# Designing a minibinder for a RimJ/RimL family N-acetyltransferase

The surface this binder covers is an exposed strand near the target's C-terminus, together with the helix beside it. The target is a RimJ/RimL family protein N-acetyltransferase from Roseimicrobium, and the binder has 76 residues. All structures here are models, so every effect on binding is a prediction rather than a measurement.

Target sequence: MLCAELRFCPFQEVHAEALLSWRYAPPYSMYSLQPEDQHAAIKELLRPDLHYVAVLNEDDDLIAFRCFGPDAQVPGGSYEGEALDLGGGLRPDLTGKGLGQHVIAAAMNYAMGRFSPTLFRTTVASFNQRAGKVCERLGYQVARSFVRPSDGMSFNIFLKKAQMVELVIPMKEA

Starting binder: MKELEKPPKIKAKRLGDSILLSLDFSDVFPEPVAVYRIKFGKKSVTLYVKSKDGKELGYLTIPKAELERLAEEAEQ

Predicted starting complex, target first:
Amino acid sequence: MLCAELRFCPFQEVHAEALLSWRYAPPYSMYSLQPEDQHAAIKELLRPDLHYVAVLNEDDDLIAFRCFGPDAQVPGGSYEGEALDLGGGLRPDLTGKGLGQHVIAAAMNYAMGRFSPTLFRTTVASFNQRAGKVCERLGYQVARSFVRPSDGMSFNIFLKKAQMVELVIPMKEA
Amino acid sequence: MKELEKPPKIKAKRLGDSILLSLDFSDVFPEPVAVYRIKFGKKSVTLYVKSKDGKELGYLTIPKAELERLAEEAEQ
Repeated sequence: MLCAELRFCPFQEVHAEALLSWRYAPPYSMYSLQPEDQHAAIKELLRPDLHYVAVLNEDDDLIAFRCFGPDAQVPGGSYEGEALDLGGGLRPDLTGKGLGQHVIAAAMNYAMGRFSPTLFRTTVASFNQRAGKVCERLGYQVARSFVRPSDGMSFNIFLKKAQMVELVIPMKEA
Repeated sequence: MKELEKPPKIKAKRLGDSILLSLDFSDVFPEPVAVYRIKFGKKSVTLYVKSKDGKELGYLTIPKAELERLAEEAEQ
């Protein structure tokens, strides 16, 4: 029987080290973190006010990370108003397999309990149609688009009312 | 712990080999809630619900056949 119980726990140093080692293939290579100073990057990822959390499977394997707040925002975007910004990513070898919708749904449920948001917000690069489609299937709608000043990359801001508890339930063959 | 006396409104939508289950607790509890544990049975799923303060509020058990039925209805 497939267990859909994902565990969310505060980031630990071992999780930060793992995240910094993750490498994504093109066109998603922009999501790979390449800090000049790994110690400083680890300390940044462990800041409590950035709300990084590890997403673990039943075997305690790190399968994803999520963050809630400022690191989920992208320079050039407008983030006025009350909303909880969701960021994160899957371990590279787990991408493209339909797991993203399970993790994002679980993250919203976790956030409902921890932050009691009224509105979820997530910012997705326009080229990343895979992530955009997941957001739409989970009930997000595009609110606006913008361009990041540093490199001209285009982004969409998605919004979803935080009204319903949503879960993705695996229904494997009996 | 006790089964919820009033069930939430439930919607289901097929997503490949999974179902997106949407639960509206607005008529059941005055404040936001979250599911903190899912127990998978052979023919059912059990969802454990807590308040924002961490108080365990109860559980509900949904037959897998009911999830399939709801997802089927949504496709019509």

At the outset, binder Ile19, Leu21 and Leu23, in strand 2, form backbone hydrogen bonds with target Ile169, Leu167 and Val165. Each variant is compared with the reference, the best design so far, which is initially the starting binder. Swaps always name binder residues.

## K13F, L20M and F40L

What follows from changing one residue in each of the first three strands? The variant is predicted to impair binding. Lys13 only grazes target Arg137, and Phe13 finds no lasting partner. Met20 adds target Gln101 to the existing Leu138 contact, while Leu40 keeps target Pro170 but loses Ala4. Binder Val35 also loses its backbone hydrogen bond to target Asn109. These losses may outweigh the gains.

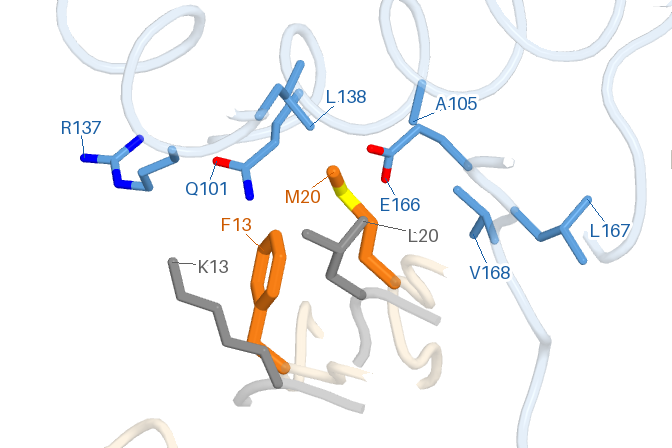
L20M and K13F near target Gln101, Arg137 and Leu138, with old side chains gray, new ones orange and target residues blue. Throughout, dashed lines are the polar contacts of just the one model drawn; the text counts only contacts that most of the models share.

## S18M and V35S

Can strand 2 take a longer side chain while strand 3 takes a small polar one? These swaps are expected to hurt. In the reference, Ser18 hydrogen-bonds to target His102, and Val35 rests on target Val165 and Leu167. Methionine lacks the hydroxyl and serine offers less nonpolar surface, but the variant cannot be placed reliably, so either explanation is tentative.

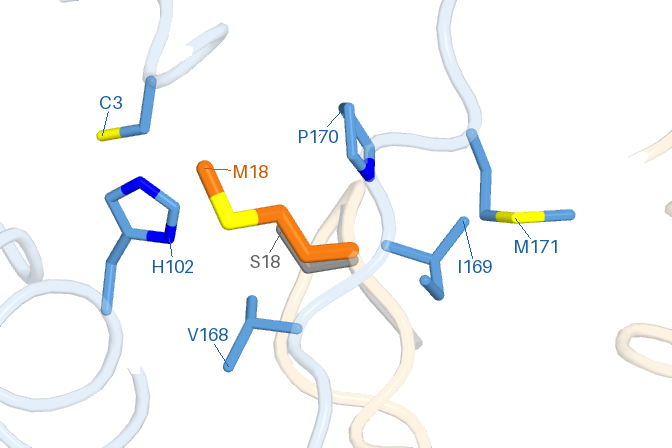
S18M beside target His102 and Val168.

## S18I, S22V and G41F

What if two strand 2 serines and a loop glycine become hydrophobic? The combination is predicted to be deleterious. It removes the hydroxyls of Ser18 and Ser22, which hydrogen-bond to target His102 and Glu166. Gly41 has no stable target contact, though phenylalanine could strain its loop. The modeled position is too uncertain to separate these possibilities.

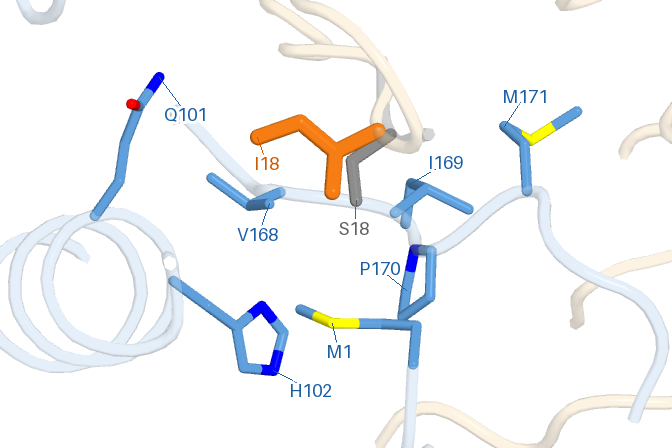
S18I near target Gln101, His102 and Val168.

## V35N and K64L

How does an amide in strand 3 fare alongside a leucine in the helix? The pair is predicted to impair binding. Asn35 touches target Gly113, giving up valine's contacts with Val165 and Leu167 and its backbone bond to Asn109. Leu64 meets target Met171, as lysine did. Binder Tyr36 gains a hydrogen bond to target Asn109, perhaps too little to repay the lost nonpolar contact.

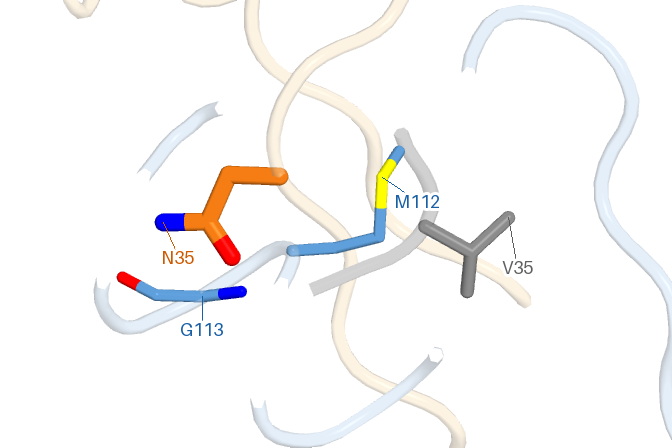
V35N near target Met112 and Gly113, with the old binder laid onto the new pose.

## S18L, I19Q and V35H

What happens when two adjacent strand 2 residues change along with position 35? The variant is expected to hurt greatly. Ser18 loses the hydroxyl that reaches target His102. Ile19, which lies against target Met171, turns polar, as does Val35. Weaker hydrophobic packing is a plausible cause, although no dependable pose emerges.

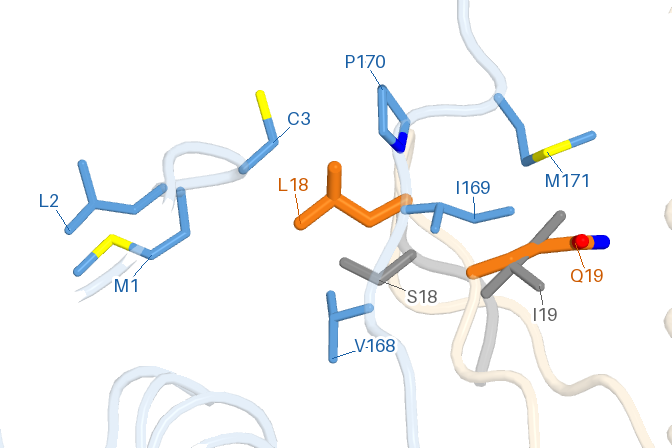
S18L and I19Q near target Ile169, Pro170 and Met171.

## L21K and V35R

Can strands 2 and 3 each accept a positive charge? These swaps are predicted to be strongly deleterious. Leu21 normally covers target Ile169, and Val35 covers Val165 and Leu167. Burying charges against such nonpolar groups is usually costly, which may explain why the binder finds no convincing position.

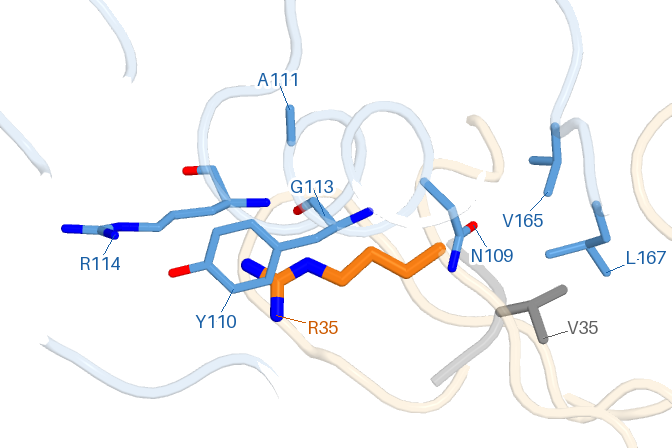
V35R near target Asn109, Val165 and Leu167, with the variant laid onto the earlier pose.

## I38V and F40L

Does it matter if two hydrophobic residues in strand 3 shrink? The change is predicted to be neutral, so the reference stays. Val38 retains target Leu167 and picks up Ala4, which Leu40 relinquishes while keeping Pro170. Binder Val45 gains target Ile169. The nonpolar contact seems mostly redistributed.

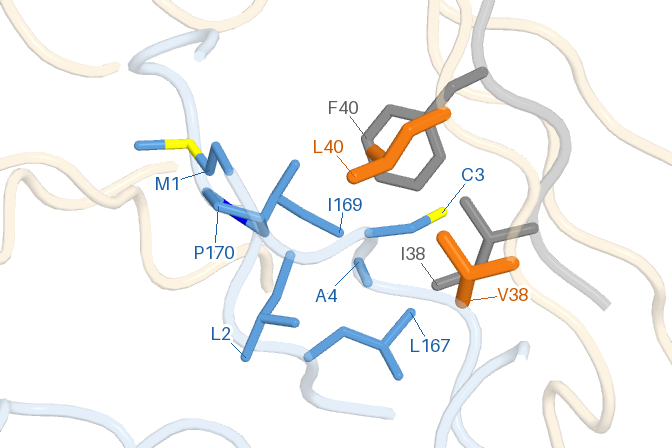
F40L and I38V near target Ala4, Leu167 and Pro170.

## Y36F and F40Y

What if strand 3 loses a hydroxyl on one ring and gains it on another? The pair is predicted to improve binding and becomes the reference. Neither Tyr36 nor Phe36 contacts the target steadily. Tyr40 keeps target Ala4 and Pro170 and adds Ile169. That wider contact suggests position 40 contributes, though neither swap is tested alone.

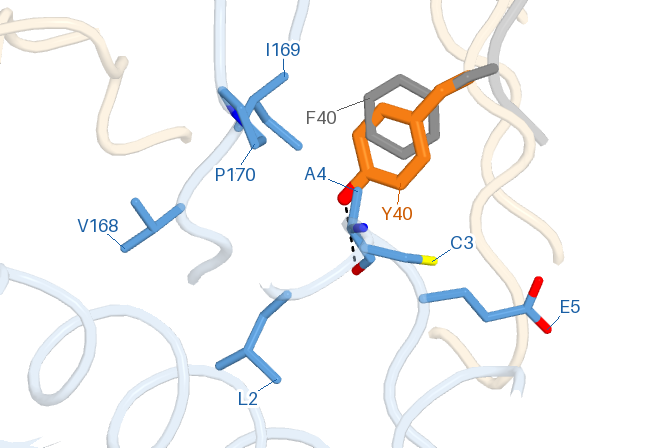
F40Y among target Ala4, Ile169 and Pro170.

## A34G, L67S and E68G

What comes of trimming one side chain in strand 3 and two in the helix? This variant is expected to help greatly, and all three swaps join Y36F and F40Y in the reference. Ala34 lay against target Asn109 and Met112, whereas Gly34 only skims that helix. Ser67 and Gly68 largely give up their predecessors' contacts with target Met171.

Binder Ser22 loses its hydrogen bond to target Glu166, but Phe36 gains a backbone bond with target Phe8. In this design, binder Ile38 and Tyr40 also pair with target Leu6 and Ala4. Less bulk may let strand 3 settle against the target's N-terminal strand, although the credit cannot be divided among the swaps.

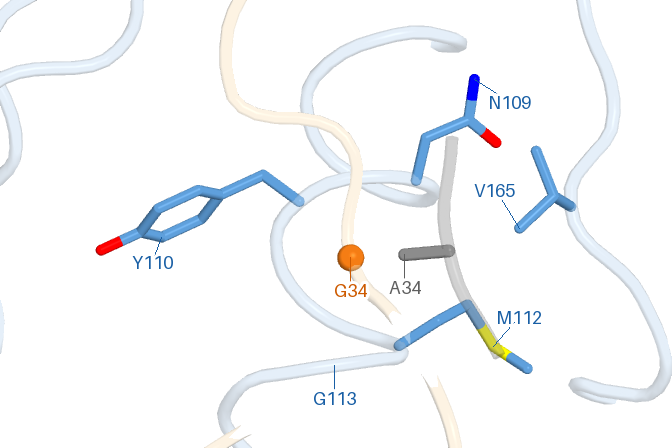
A34G facing target Asn109, Tyr110, Met112 and Gly113.

## Y40F and S67L

What happens when positions 40 and 67 return to their starting residues? The reversal is predicted to impair binding severely. Leu67 regains target Met171, but Phe40 loses tyrosine's contacts with target Met1 and Leu6 and its backbone bond with Ala4. The pairing of binder Phe36 with target Phe8 also disappears. Tyr40, Ser67 or both appear to support this second strand pairing.

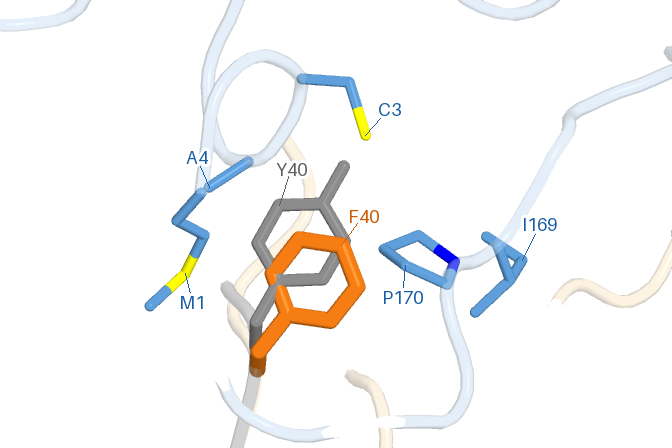
Y40F near target Met1, Ala4 and Pro170, with the old binder laid onto the new pose.

## L23R, P32F and I38A

How do changes to strands 2 and 3 and the loop between them combine? They are expected to hurt badly. Leu23 normally lies on target Val165, Ile38 meets Ala106 and Leu167, and Pro32 merely brushes the target helix. Arginine brings charge to one nonpolar site and alanine may leave a gap at the other, but the pose is too doubtful to confirm either.

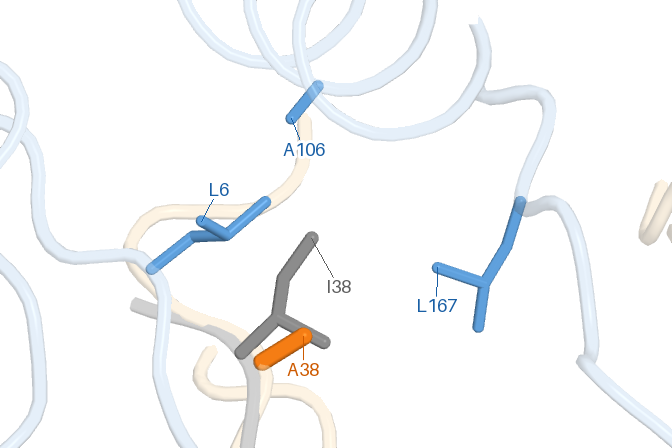
I38A near target Leu6, Ala106 and Leu167, with the variant laid onto the earlier pose.

## S18E, L23A and P32K

What if strand 2 gains an acid and an alanine, and the following loop a lysine? The variant is predicted to be strongly deleterious. Unlike the now loosely engaged Ser18, Glu18 hydrogen-bonds to target Gln101 and His102 and forms a salt bridge with Arg137. Lys32 settles against target Ser116. However, Ala23 loses both the side-chain contact and the backbone bond with target Val165. The new polar contacts apparently cannot offset a frayed strand pairing.

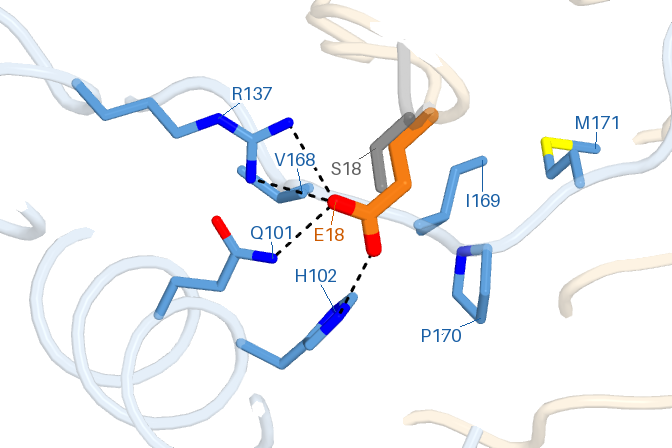
S18E near target Gln101, His102 and Arg137.

## L21M and F36H

What do methionine in strand 2 and histidine in strand 3 change? Their effect is predicted to be neutral, and the reference is retained. Met21 preserves the backbone bond with target Leu167 and the contact with Ile169, presumably because it remains hydrophobic. His36 still pairs with target Phe8 through its backbone, which needs no particular ring.

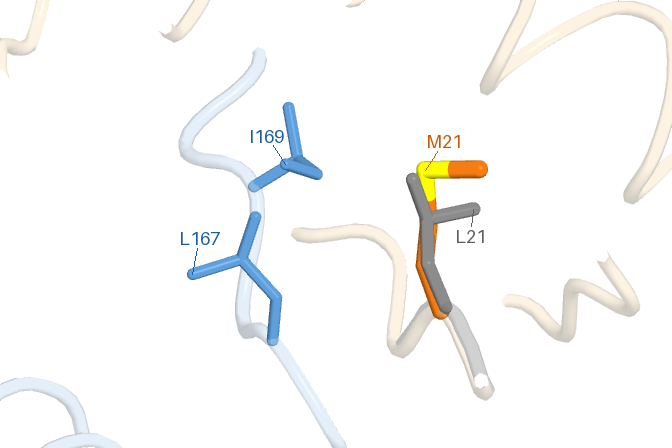
L21M beside target Leu167 and Ile169.

## R37Y and Y40L

Can strand 3 carry a tyrosine at 37 and a leucine at 40? The pair is predicted to impair binding sharply. Arg37 forms a salt bridge with target Glu5, despite lying near the like-charged Arg7, whereas Tyr37 scarcely reaches Glu5. Leu40 retains only its side-chain contact with target Ala4. Backbone bonds to target Ala4, Leu6 and Phe8 all vanish. Leucine at 40 was tolerated with I38V, but that earlier reference lacked this pairing.

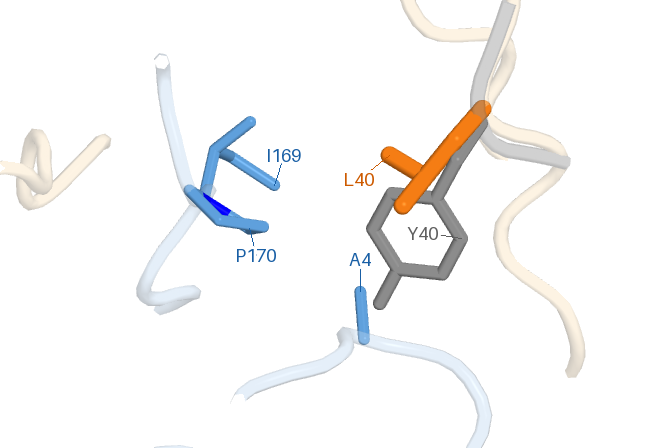
Y40L near target Ala4, Ile169 and Pro170, with the old binder laid onto the new pose.

## L23G, G34S and R37P

What results from glycine in strand 2 with serine and proline in strand 3? The swaps are expected to hurt severely. Glycine removes the side chain covering target Val165, and serine adds bulk near target Tyr110. Proline cannot form the salt bridge to target Glu5 and tends to disrupt strands. Any could contribute, as the binder's placement is unresolved.

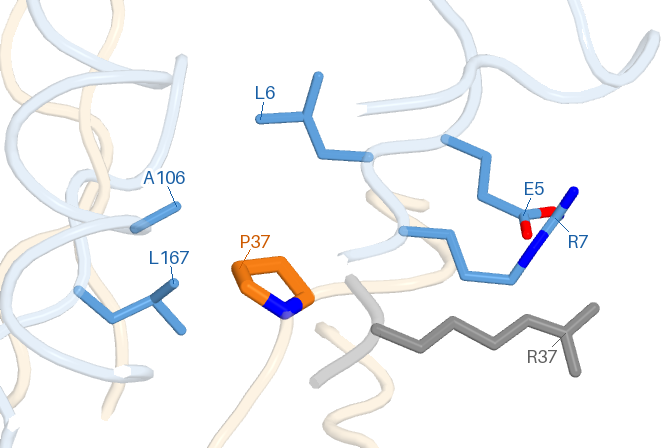
R37P near target Glu5, Leu6 and Arg7, with the variant laid onto the earlier pose.

## S22K and G34Y

Is there room for larger residues in strands 2 and 3? This pair is predicted to be highly deleterious. Lys22 keeps target Met164 and adds Glu166, which binder Leu20 loses. Tyr34 presses against target Tyr110 and Gly113, where glycine made only light contact. The ring may crowd the helix, but the contacts alone do not explain so large a setback.

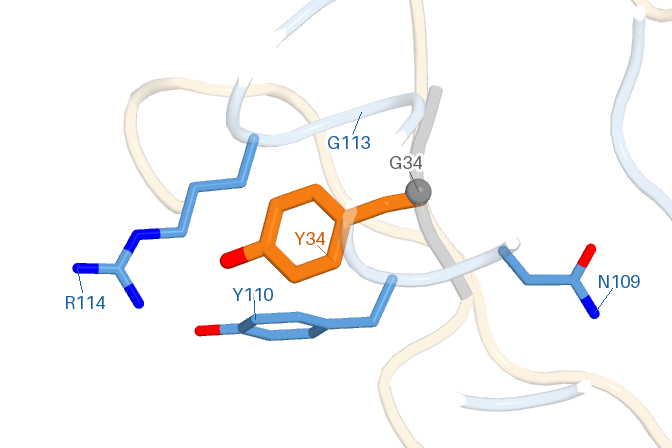
G34Y against target Tyr110 and Gly113.

## L20E, R37E and G68A

What follows from a glutamate in each of strands 2 and 3, plus an alanine in the helix? The variant is predicted to impair binding greatly. Leu20 lies against target Glu166 and Arg37 pairs with target Glu5, so both new acids would face negative charges. Gly68 hardly contacts target Met171. Repulsion is a reasonable inference, though there is no trustworthy pose to check it against.

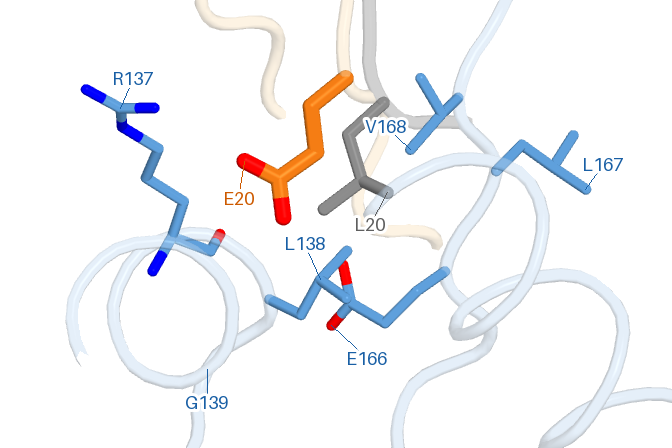
L20E near target Arg137, Leu138 and Glu166.

## D24E and V33A

How much do conservative swaps in strand 2 and the following loop matter? They are expected to hurt considerably. Glu24 makes fuller contact with target Met164 than aspartate did, but Ala33 loses valine's backbone bond with target Gly113. Valine favors an extended backbone more than alanine does, so it may hold this loop in position.

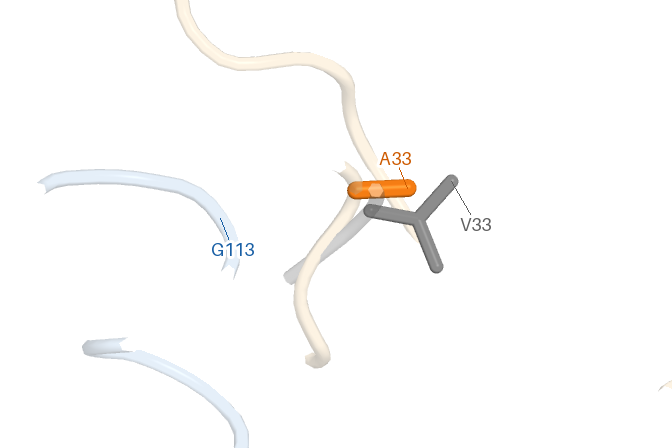
V33A beside target Gly113.

## The resulting design

The best design carries A34G, Y36F, F40Y, L67S and E68G. It is predicted to bind far better than the starting binder, and its interface is modeled with confidence.

Final binder: MKELEKPPKIKAKRLGDSILLSLDFSDVFPEPVGVFRIKYGKKSVTLYVKSKDGKELGYLTIPKAESGRLAEEAEQ

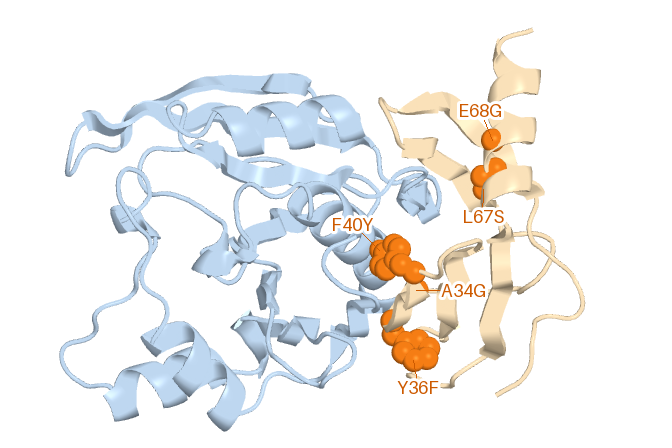
The final complex, with the target pale blue, the binder pale orange and side chains that differ from the start as orange spheres.

## What the target wants

The predictions favor a binder that pairs with two target strands. Binder positions 19, 21 and 23 follow target Ile169, Leu167 and Val165 and appear to need substantial hydrophobic side chains, with leucine or methionine acceptable at 21. Positions 36, 38 and 40 follow target Phe8, Leu6 and Ala4. Here the models favor a hydrophobic residue at 38, tyrosine at 40 and arginine at 37 opposite target Glu5, while 36 accepts phenylalanine or histidine.

Against the target helix, the preferred residues are Val33, Gly34 and Val35. In the binder's own helix, small residues at 67 and 68 accompany the best prediction.

Because swaps came in groups, each preference is an inference. The models argue against charges on the hydrophobic strand positions, acids facing target Glu5 or Glu166, bulk at 34, and extra side-chain contacts gained at the expense of backbone pairing.